# Minibinder design against an Asp23/Gls24 family protein

The target is an Asp23/Gls24 family envelope stress response protein from Chloroflexota.

Target sequence: MTESTHLGKIEISPAAVASLANHAVLKSYGVVGMSSRSLAQLLSRDSKRGVRVHIDGSEIVIDLYVIVEYGTRISEVARNIMESVKFRVDKALGLPVTQVNVHVQGLRVSEPD

Starting minibinder: NNYRLDTDKAKKLLKQQFEIIKKQYEEYKRRGDEEGAKRKEELMKIRAEMMQDLLEMALFDDQ

A model of the two together, with the target as the first chain:
Amino acid sequence: MTESTHLGKIEISPAAVASLANHAVLKSYGVVGMSSRSLAQLLSRDSKRGVRVHIDGSEIVIDLYVIVEYGTRISEVARNIMESVKFRVDKALGLPVTQVNVHVQGLRVSEPD
Amino acid sequence: NNYRLDTDKAKKLLKQQFEIIKKQYEEYKRRGDEEGAKRKEELMKIRAEMMQDLLEMALFDDQ
Repeated sequence: MTESTHLGKIEISPAAVASLANHAVLKSYGVVGMSSRSLAQLLSRDSKRGVRVHIDGSEIVIDLYVIVEYGTRISEVARNIMESVKFRVDKALGLPVTQVNVHVQGLRVSEPD
Repeated sequence: NNYRLDTDKAKKLLKQQFEIIKKQYEEYKRRGDEEGAKRKEELMKIRAEMMQDLLEMALFDDQ
């Protein structure tokens, strides 16, 4: 039903955006992991663990549910995440991200191992 | 371009963890385990500094 809304040879899919965002977040300093927001609904085509992508016309809204390491400045970790995600999605897919929301869902001590 | 940071859970977790660690710190002090107490005190300081960061950020967001 929605396949006709993908114009021409575009590769714009929520799954591609979610994958790029997830990768960017997991490589960010101070991020321990992504938090699953909900069960099966997030597994399918529009999401990746801890990433929710909403694409509506020209608006791309990305919600990121992250677990941050104790001892970090959460404000700086979050700002770096937001900038990195927006940059990578735009660079890889040419998509202007309208809004990036970061939800710090957990804090963890990284055990030495 | 809009950015939003939701730290409500982080603040709650920092406060909860601080109280748990404080209880552990007091137990180590009571047992005379100064090394363990010192380690717990450092963990409490980390949570306090992280909370301070979030509180300062909230002040800037109001502007």

All structures and binding outcomes here are computed predictions, and none comes from an assay.

## 1. L5K, D6S, I46F

The predicted consequence of L5K, D6S and I46F is greatly weakened binding. In the starting design, L5 on the binder's strand rests against target A78 and V102. Binder D6 pairs its backbone with target V102 and V104 and hydrogen-bonds to H103, while binder I46 only grazes target G71. The variant has no reliable placement. A charged lysine in the nonpolar site of L5 is a plausible cause, though not an isolated one.

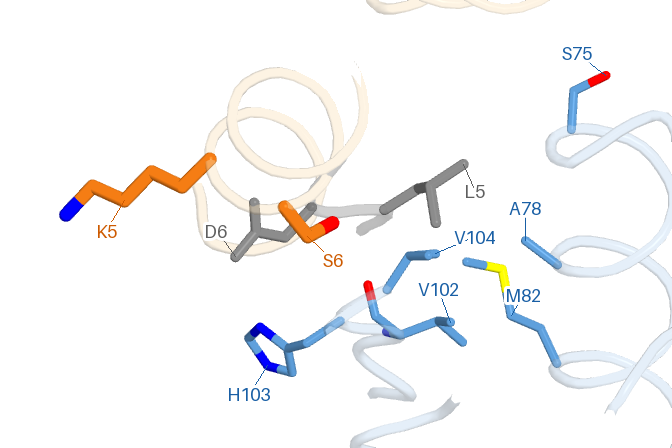
Binder L5K and D6S, overlaid on the earlier pose near target A78, V102 and H103, with old side chains gray, new ones orange and target residues blue. Only one of the repeated predictions is pictured each time, with dashes for its possible hydrogen bonds; some don't hold up in repeat predictions, and the text doesn't count them.

## 2. R47T, M57F

The sequence containing R47T and M57F is predicted to bind more tightly. Both positions are in the binder's second helix. R47 leans on target Y70, and the smaller threonine keeps that contact while adding a hydrogen bond. F57 lies against target S75, as the methionine did. The new bond may explain the gain, but the replacements arrive together. Both carry forward in the new incumbent, the best design so far.

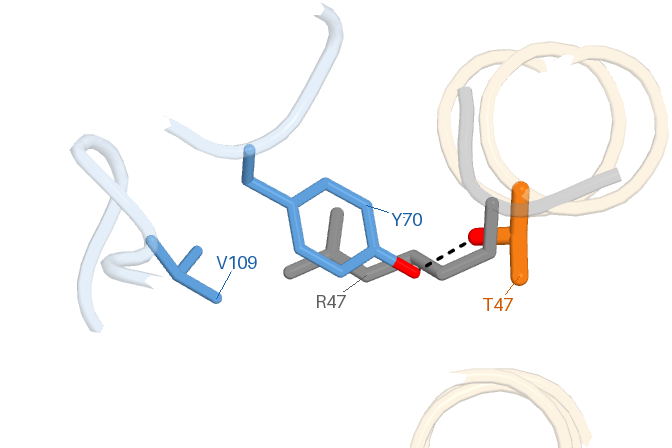
Binder R47T with target Y70 and V109.

## 3. L43K, M50Q

L43K and M50Q leave the binder's modelled hold looser than the incumbent's. Binder K43 forms a salt bridge with target E111, which the leucine only brushed, and a backbone hydrogen bond to Y70. Binder M50 nestles against target Y70, G71 and I74, whereas glutamine keeps only G71 and bonds to the T72 backbone. The polar gains apparently do not repay the lost hydrophobic contact, and the variant is dropped.

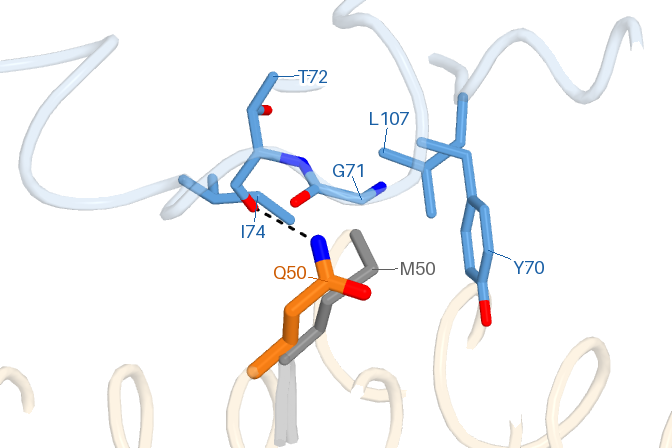
Binder M50Q with target Y70, G71, T72 and I74.

## 4. L5Q, A10K, L54Q

Together, L5Q, A10K and L54Q severely impair predicted binding. Each removes a nonpolar contact of the binder: L5 with target A78 and V102, A10 in the first helix with target V104, and L54 in the second helix with target I74. No dependable complex emerges. Burying polar groups costs them their contact with water, which could matter at any of these sites. The incumbent stays.

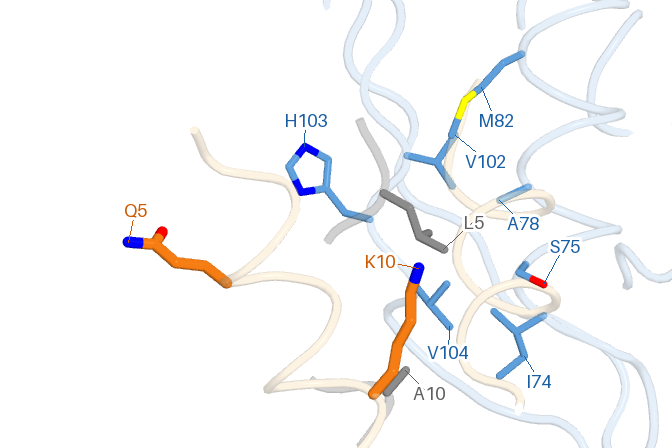
Binder L5Q and A10K, overlaid on the earlier pose near target A78, V102 and V104.

## 5. L43G, L54F

Computed affinity following L43G and L54F decreases sharply against the incumbent, and the variant's position on the target is uncertain. Binder L43 has little target contact, but glycine can destabilize a helix. Phenylalanine at binder position 54 stays hydrophobic, yet may fit target I74 less well than leucine. Neither is kept.

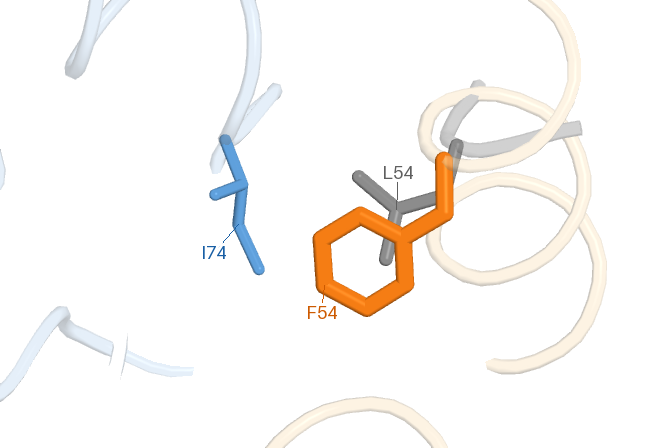
Binder L54F with target I74.

## 6. A10S, L54Y

The expected consequence of A10S and L54Y is much weaker binding, with no credible docking. Serine brings a hydroxyl to where binder A10 meets target V104, and tyrosine brings a large ring to target I74. Polar and aromatic substitutes for binder L54 have now fared alike, suggesting that both shape and hydrophobicity matter, although each came with other replacements. The incumbent is unchanged.

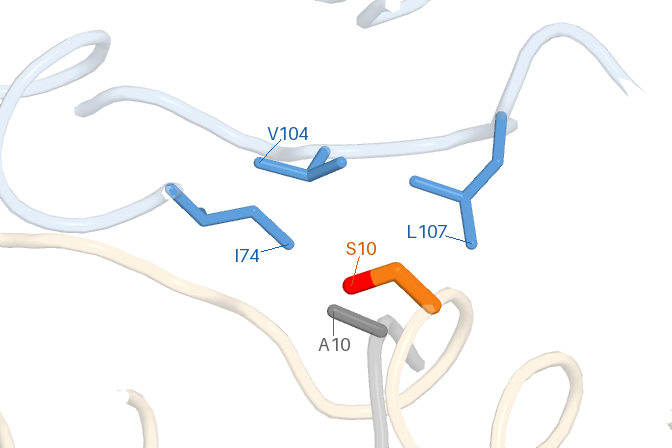
Binder A10S with target I74, V104 and L107.

## 7. R4Y, L13Q, I46T

The sequence containing R4Y, L13Q and I46T binds more tightly in the prediction. Binder Y4 keeps the arginine's backbone pairing with target V100 and V102 and its contact with N101, and tyrosine generally suits a strand. In the first helix, binder Q13 gives up the leucine's contact with target G106 but stays against L107 and hydrogen-bonds to its backbone. Binder T46 remains peripheral, and A10 now reaches target L107. The credit cannot be divided, and all three replacements join the incumbent.

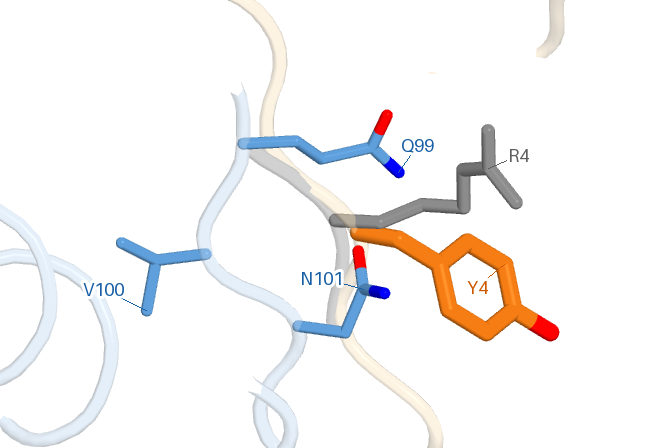
Binder R4Y with target Q99, V100 and N101.

## 8. N1S, Q17I, F60L

N1S, Q17I and F60L leave the predicted hold tighter than the incumbent's. In the binder's first helix, I17 retains the glutamine's contact with target Y70 and adds V109, a natural partner for a branched hydrophobic side chain. Binder S1 loses the asparagine's hydrogen bond to target K86, and position 60 has no lasting contact with either side chain.

Elsewhere, binder K9 bonds to target Q105, the binder L43 backbone bonds to target Y70, and binder T46 settles against that tyrosine, while binder A10 loses target L107. Better enclosure of Y70 may underlie the gain. This variant becomes the incumbent.

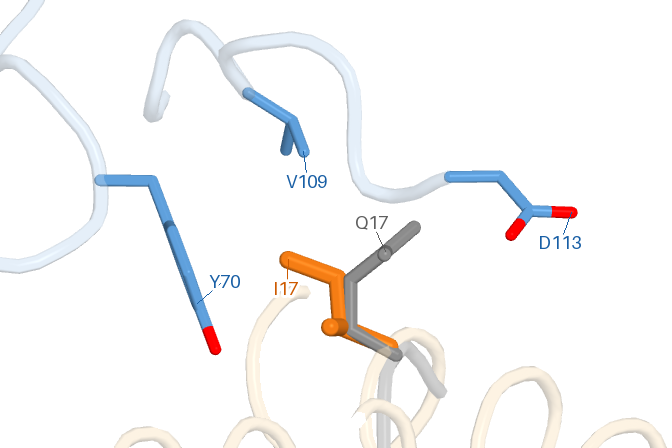
Binder Q17I with target Y70, V109 and D113.

## 9. L43K, M50Q

Applied to the present incumbent, L43K and M50Q impair modelled binding. Binder K43 keeps the backbone bond to target Y70 and adds a bond to the P112 backbone. Binder Q50 stays against target Y70 and G71 and bonds to the G71 and T72 backbone, but loses I74. Binder I17 also parts from target V109. Extra hydrogen bonds again seem a poor trade for nonpolar contact, and the pair is discarded.

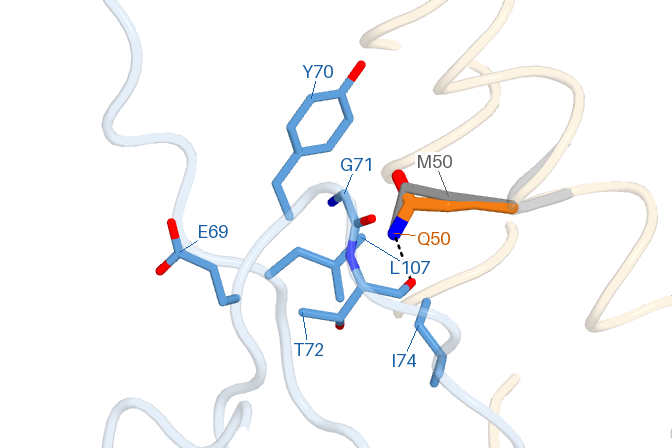
Binder M50Q with target Y70, G71, T72 and I74.

## 10. Q16E, M50Q

Predicted affinity following Q16E and M50Q decreases relative to the incumbent. Binder position 16 makes no steady target contact before or after. Binder Q50 again exchanges target I74 for backbone hydrogen bonds, and binder I17 loses target V109, although binder Y3 gains target E83. With L43 intact this time, suspicion falls on M50Q. The incumbent stands.

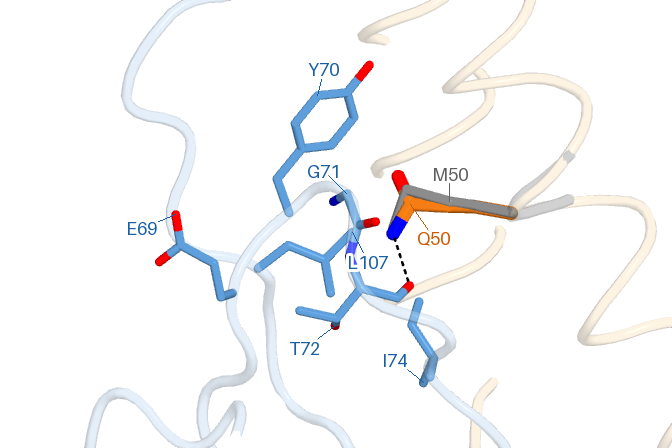
Binder M50Q with target Y70, G71, T72 and I74.

## 11. Q24R, M50Q, F57N

The computed consequence of Q24R, M50Q and F57N is weakened binding. Binder R24 reaches target D113 in a salt bridge, where glutamine had no stable partner. Binder N57 keeps the contact with target S75 and adds a hydrogen bond. Binder Q50 makes its polar exchange as before, and the contacts with target I74 from that position and with V109 from binder I17 disappear. Exposed polar bonds compete with water and may compensate little. Nothing carries forward.

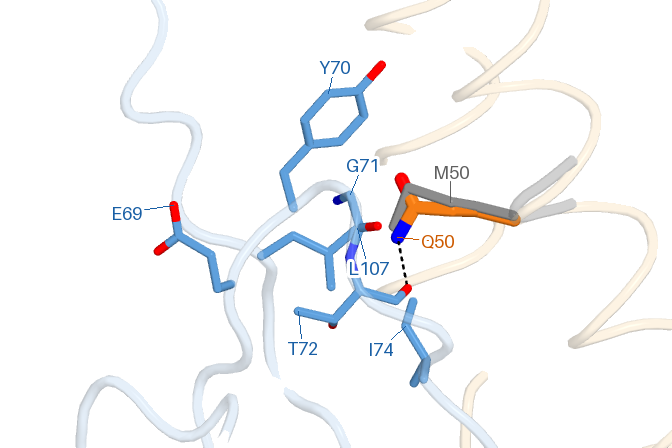
Binder M50Q with target Y70, G71, T72 and I74.

## 12. M44L, F57N

The sequence containing M44L and F57N is predicted to bind about as tightly as the incumbent, which stays. Binder position 44 has no persistent target contact either way. Binder N57 lies against target S75, this time without the hydrogen bond, so an aromatic ring seems unnecessary there. Binder I17 loses target V109 here too, which suggests that this loss alone does not explain the M50Q results.

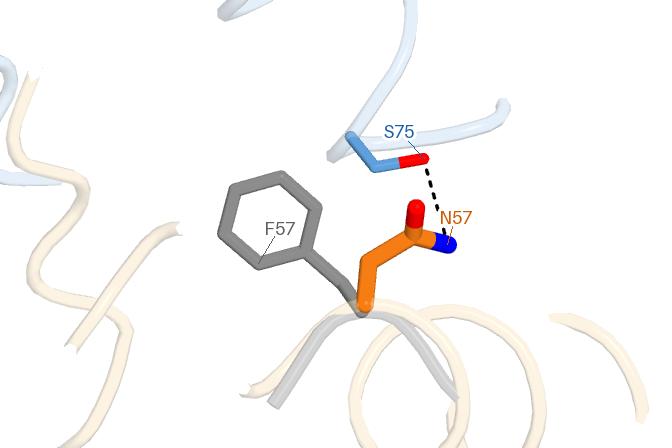
Binder F57N with target S75.

## 13. Y25F, M50Q, A58P

Y25F, M50Q and A58P leave the expected hold looser than the incumbent's. Binder positions 25 and 58 stay off the interface, though proline could disturb the end of the second helix. The contacts shift as in step 10: binder Q50 bonds to the target's G71 and T72 backbone and abandons I74, while binder Y3 gains target E83 and binder I17 loses target V109. The variant is set aside.

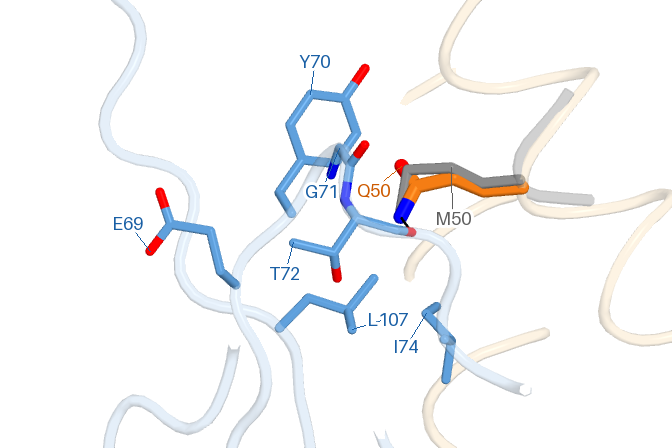
Binder M50Q with target Y70, G71, T72 and I74.

## 14. Y3F, D6V, K40M

Y3F, D6V and K40M greatly impair predicted binding, leaving no trustworthy pose. Binder Y3 lies against target M82, K86 and V100, and phenylalanine removes its hydroxyl. Binder K40 only skims target D113. Valine at binder position 6 cannot offer a side-chain hydrogen bond to target H103. With D6S in step 1, this hints that the aspartate itself matters, though neither replacement is tested alone. The incumbent remains.

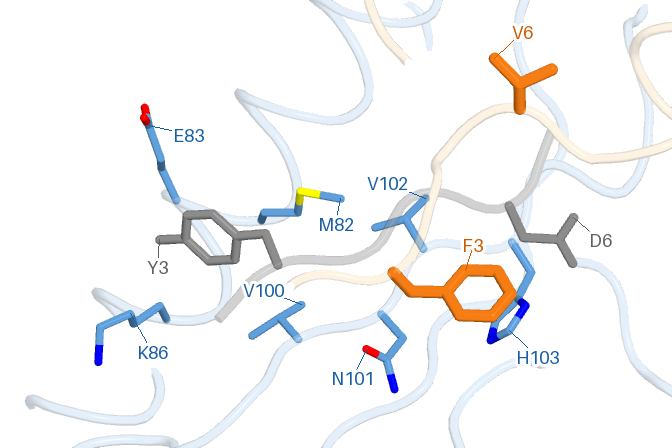
Binder Y3F and D6V, overlaid on the earlier pose near target M82, K86, V100 and H103.

## 15. Q24R, M50Q

Modelled affinity following Q24R and M50Q decreases against the incumbent. Binder R24 now only brushes target D113, so its salt bridge in step 11 looks unreliable. Binder Q50 again bonds to the target's G71 and T72 backbone and loses I74, and binder I17 slips from target V109. M50Q never appears alone, but a similar decline with varied companions points to it. Neither replacement is kept.

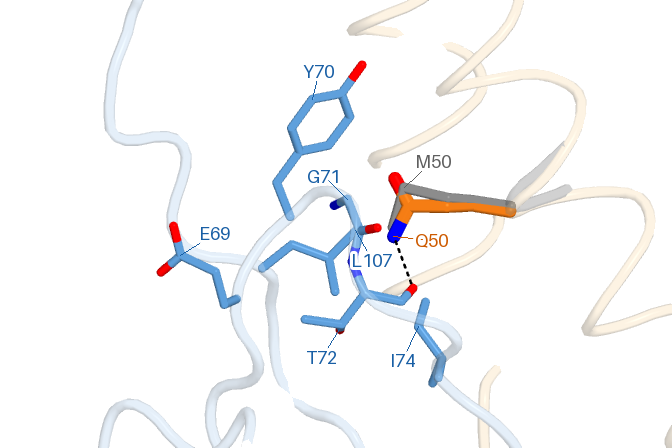
Binder M50Q with target Y70, G71, T72 and I74.

## 16. L14N, D53W

The predicted consequence of L14N and D53W is far weaker binding, and the variant cannot be placed reliably. Binder L14 supplies a hydrophobic surface for target Y70 and L107, which asparagine would largely remove. Binder D53 forms a salt bridge with target R73 and hydrogen-bonds to S75 and the backbone of I74 and S75. That suits a carboxylate at the start of a target helix, and tryptophan cannot reproduce it. The incumbent stays.

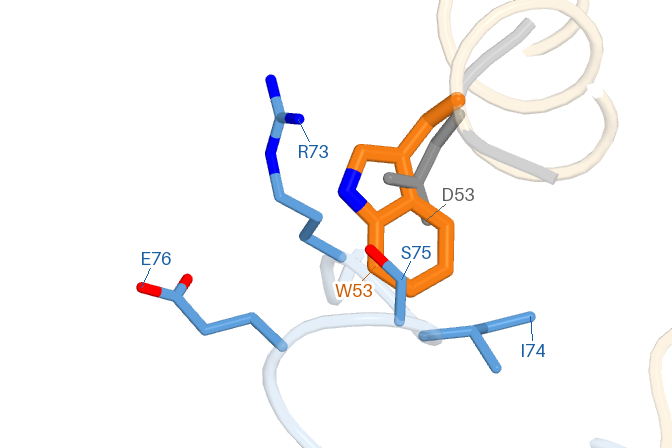
Binder D53W, overlaid on the earlier pose near target R73, I74 and S75.

## 17. Y3H, Y4W, D53L

The sequence containing Y3H, Y4W and D53L is expected to bind much more loosely, with no convincing complex. On the binder's strand, histidine offers target M82 and V100 a smaller, more polar ring, and tryptophan adds bulk beside target N101. Leucine removes binder D53's charge and side-chain hydrogen bonding. Either region could be responsible, and the variant is dropped.

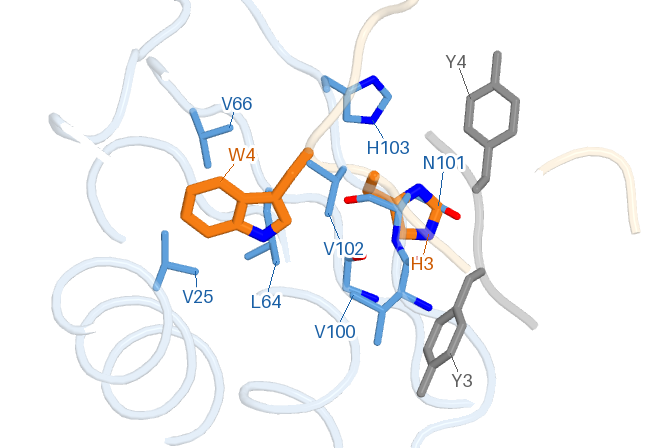
Binder Y3H and Y4W, overlaid on the earlier pose near target V100, N101 and V102.

## 18. L14F, I21E, D53E

L14F, I21E and D53E leave the computed hold far looser than the incumbent's, with the pose unresolved. Phenylalanine at binder position 14 may crowd target Y70 and L107, and binder E21 puts a charge where isoleucine grazed Y70. Binder E53 keeps the negative charge, but its extra length may misalign it with target R73 and S75. The cause is not isolated, and none is kept.

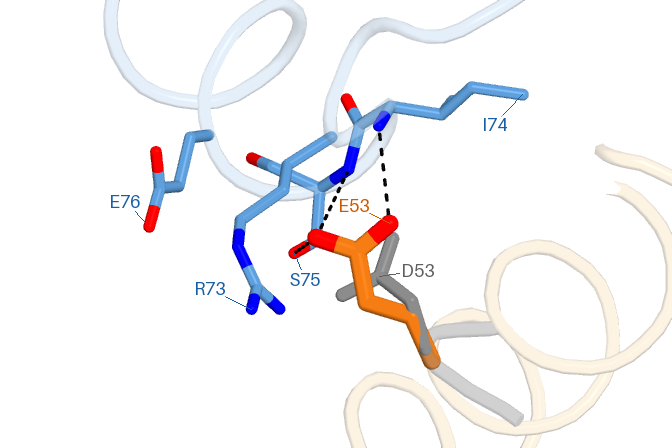
Binder D53E with target R73, I74 and S75.

## What the predictions favor

The best design overall is the incumbent from step 8, predicted to bind far better than the start through a confidently modelled interface. It carries N1S, R4Y, L13Q, Q17I, I46T, R47T, M57F and F60L.

Final sequence: SNYYLDTDKAKKQLKQIFEIIKKQYEEYKRRGDEEGAKRKEELMKTTAEMMQDLLEFALLDDQ

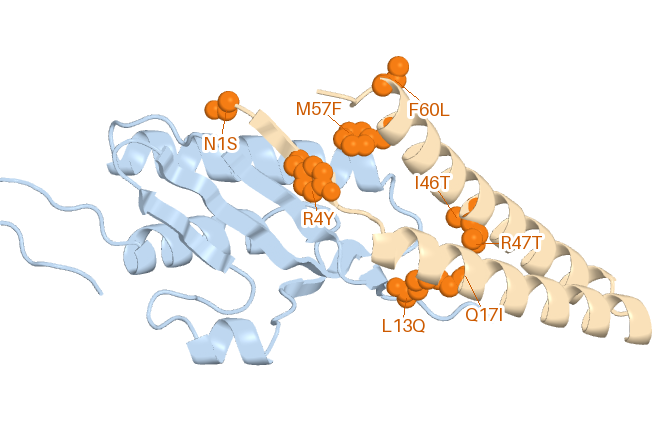
The final complex, with the target pale blue, the binder pale orange and side chains that differ from the start as orange spheres.

The predictions favor a binder strand, residues 2 to 6, paired with the target's V100 to V104. It carries tyrosines at positions 3 and 4, leucine at 5 against target A78 and V102, and aspartate at 6 beside target H103. The first helix follows with a small A10 against target V104, and K9 and Q13 bonding to target Q105 and the L107 backbone.

Around target Y70, the favored binder has aliphatic L14 and I17, threonines at 46 and 47, and a backbone bond from L43. Target I74 is best met by binder M50 and L54, and target R73 and S75 by the short carboxylate of binder D53. Binder position 57 appears to accept phenylalanine or asparagine.

Because replacements always come in groups, these preferences are inferences. The predictions argue against polar side chains at binder positions 5, 10, 14, 50 and 54, aromatic rings at 14 and 54, and replacing D6 or D53. Above all, they disfavor trading hydrophobic contact with target I74 for extra hydrogen bonds or peripheral salt bridges.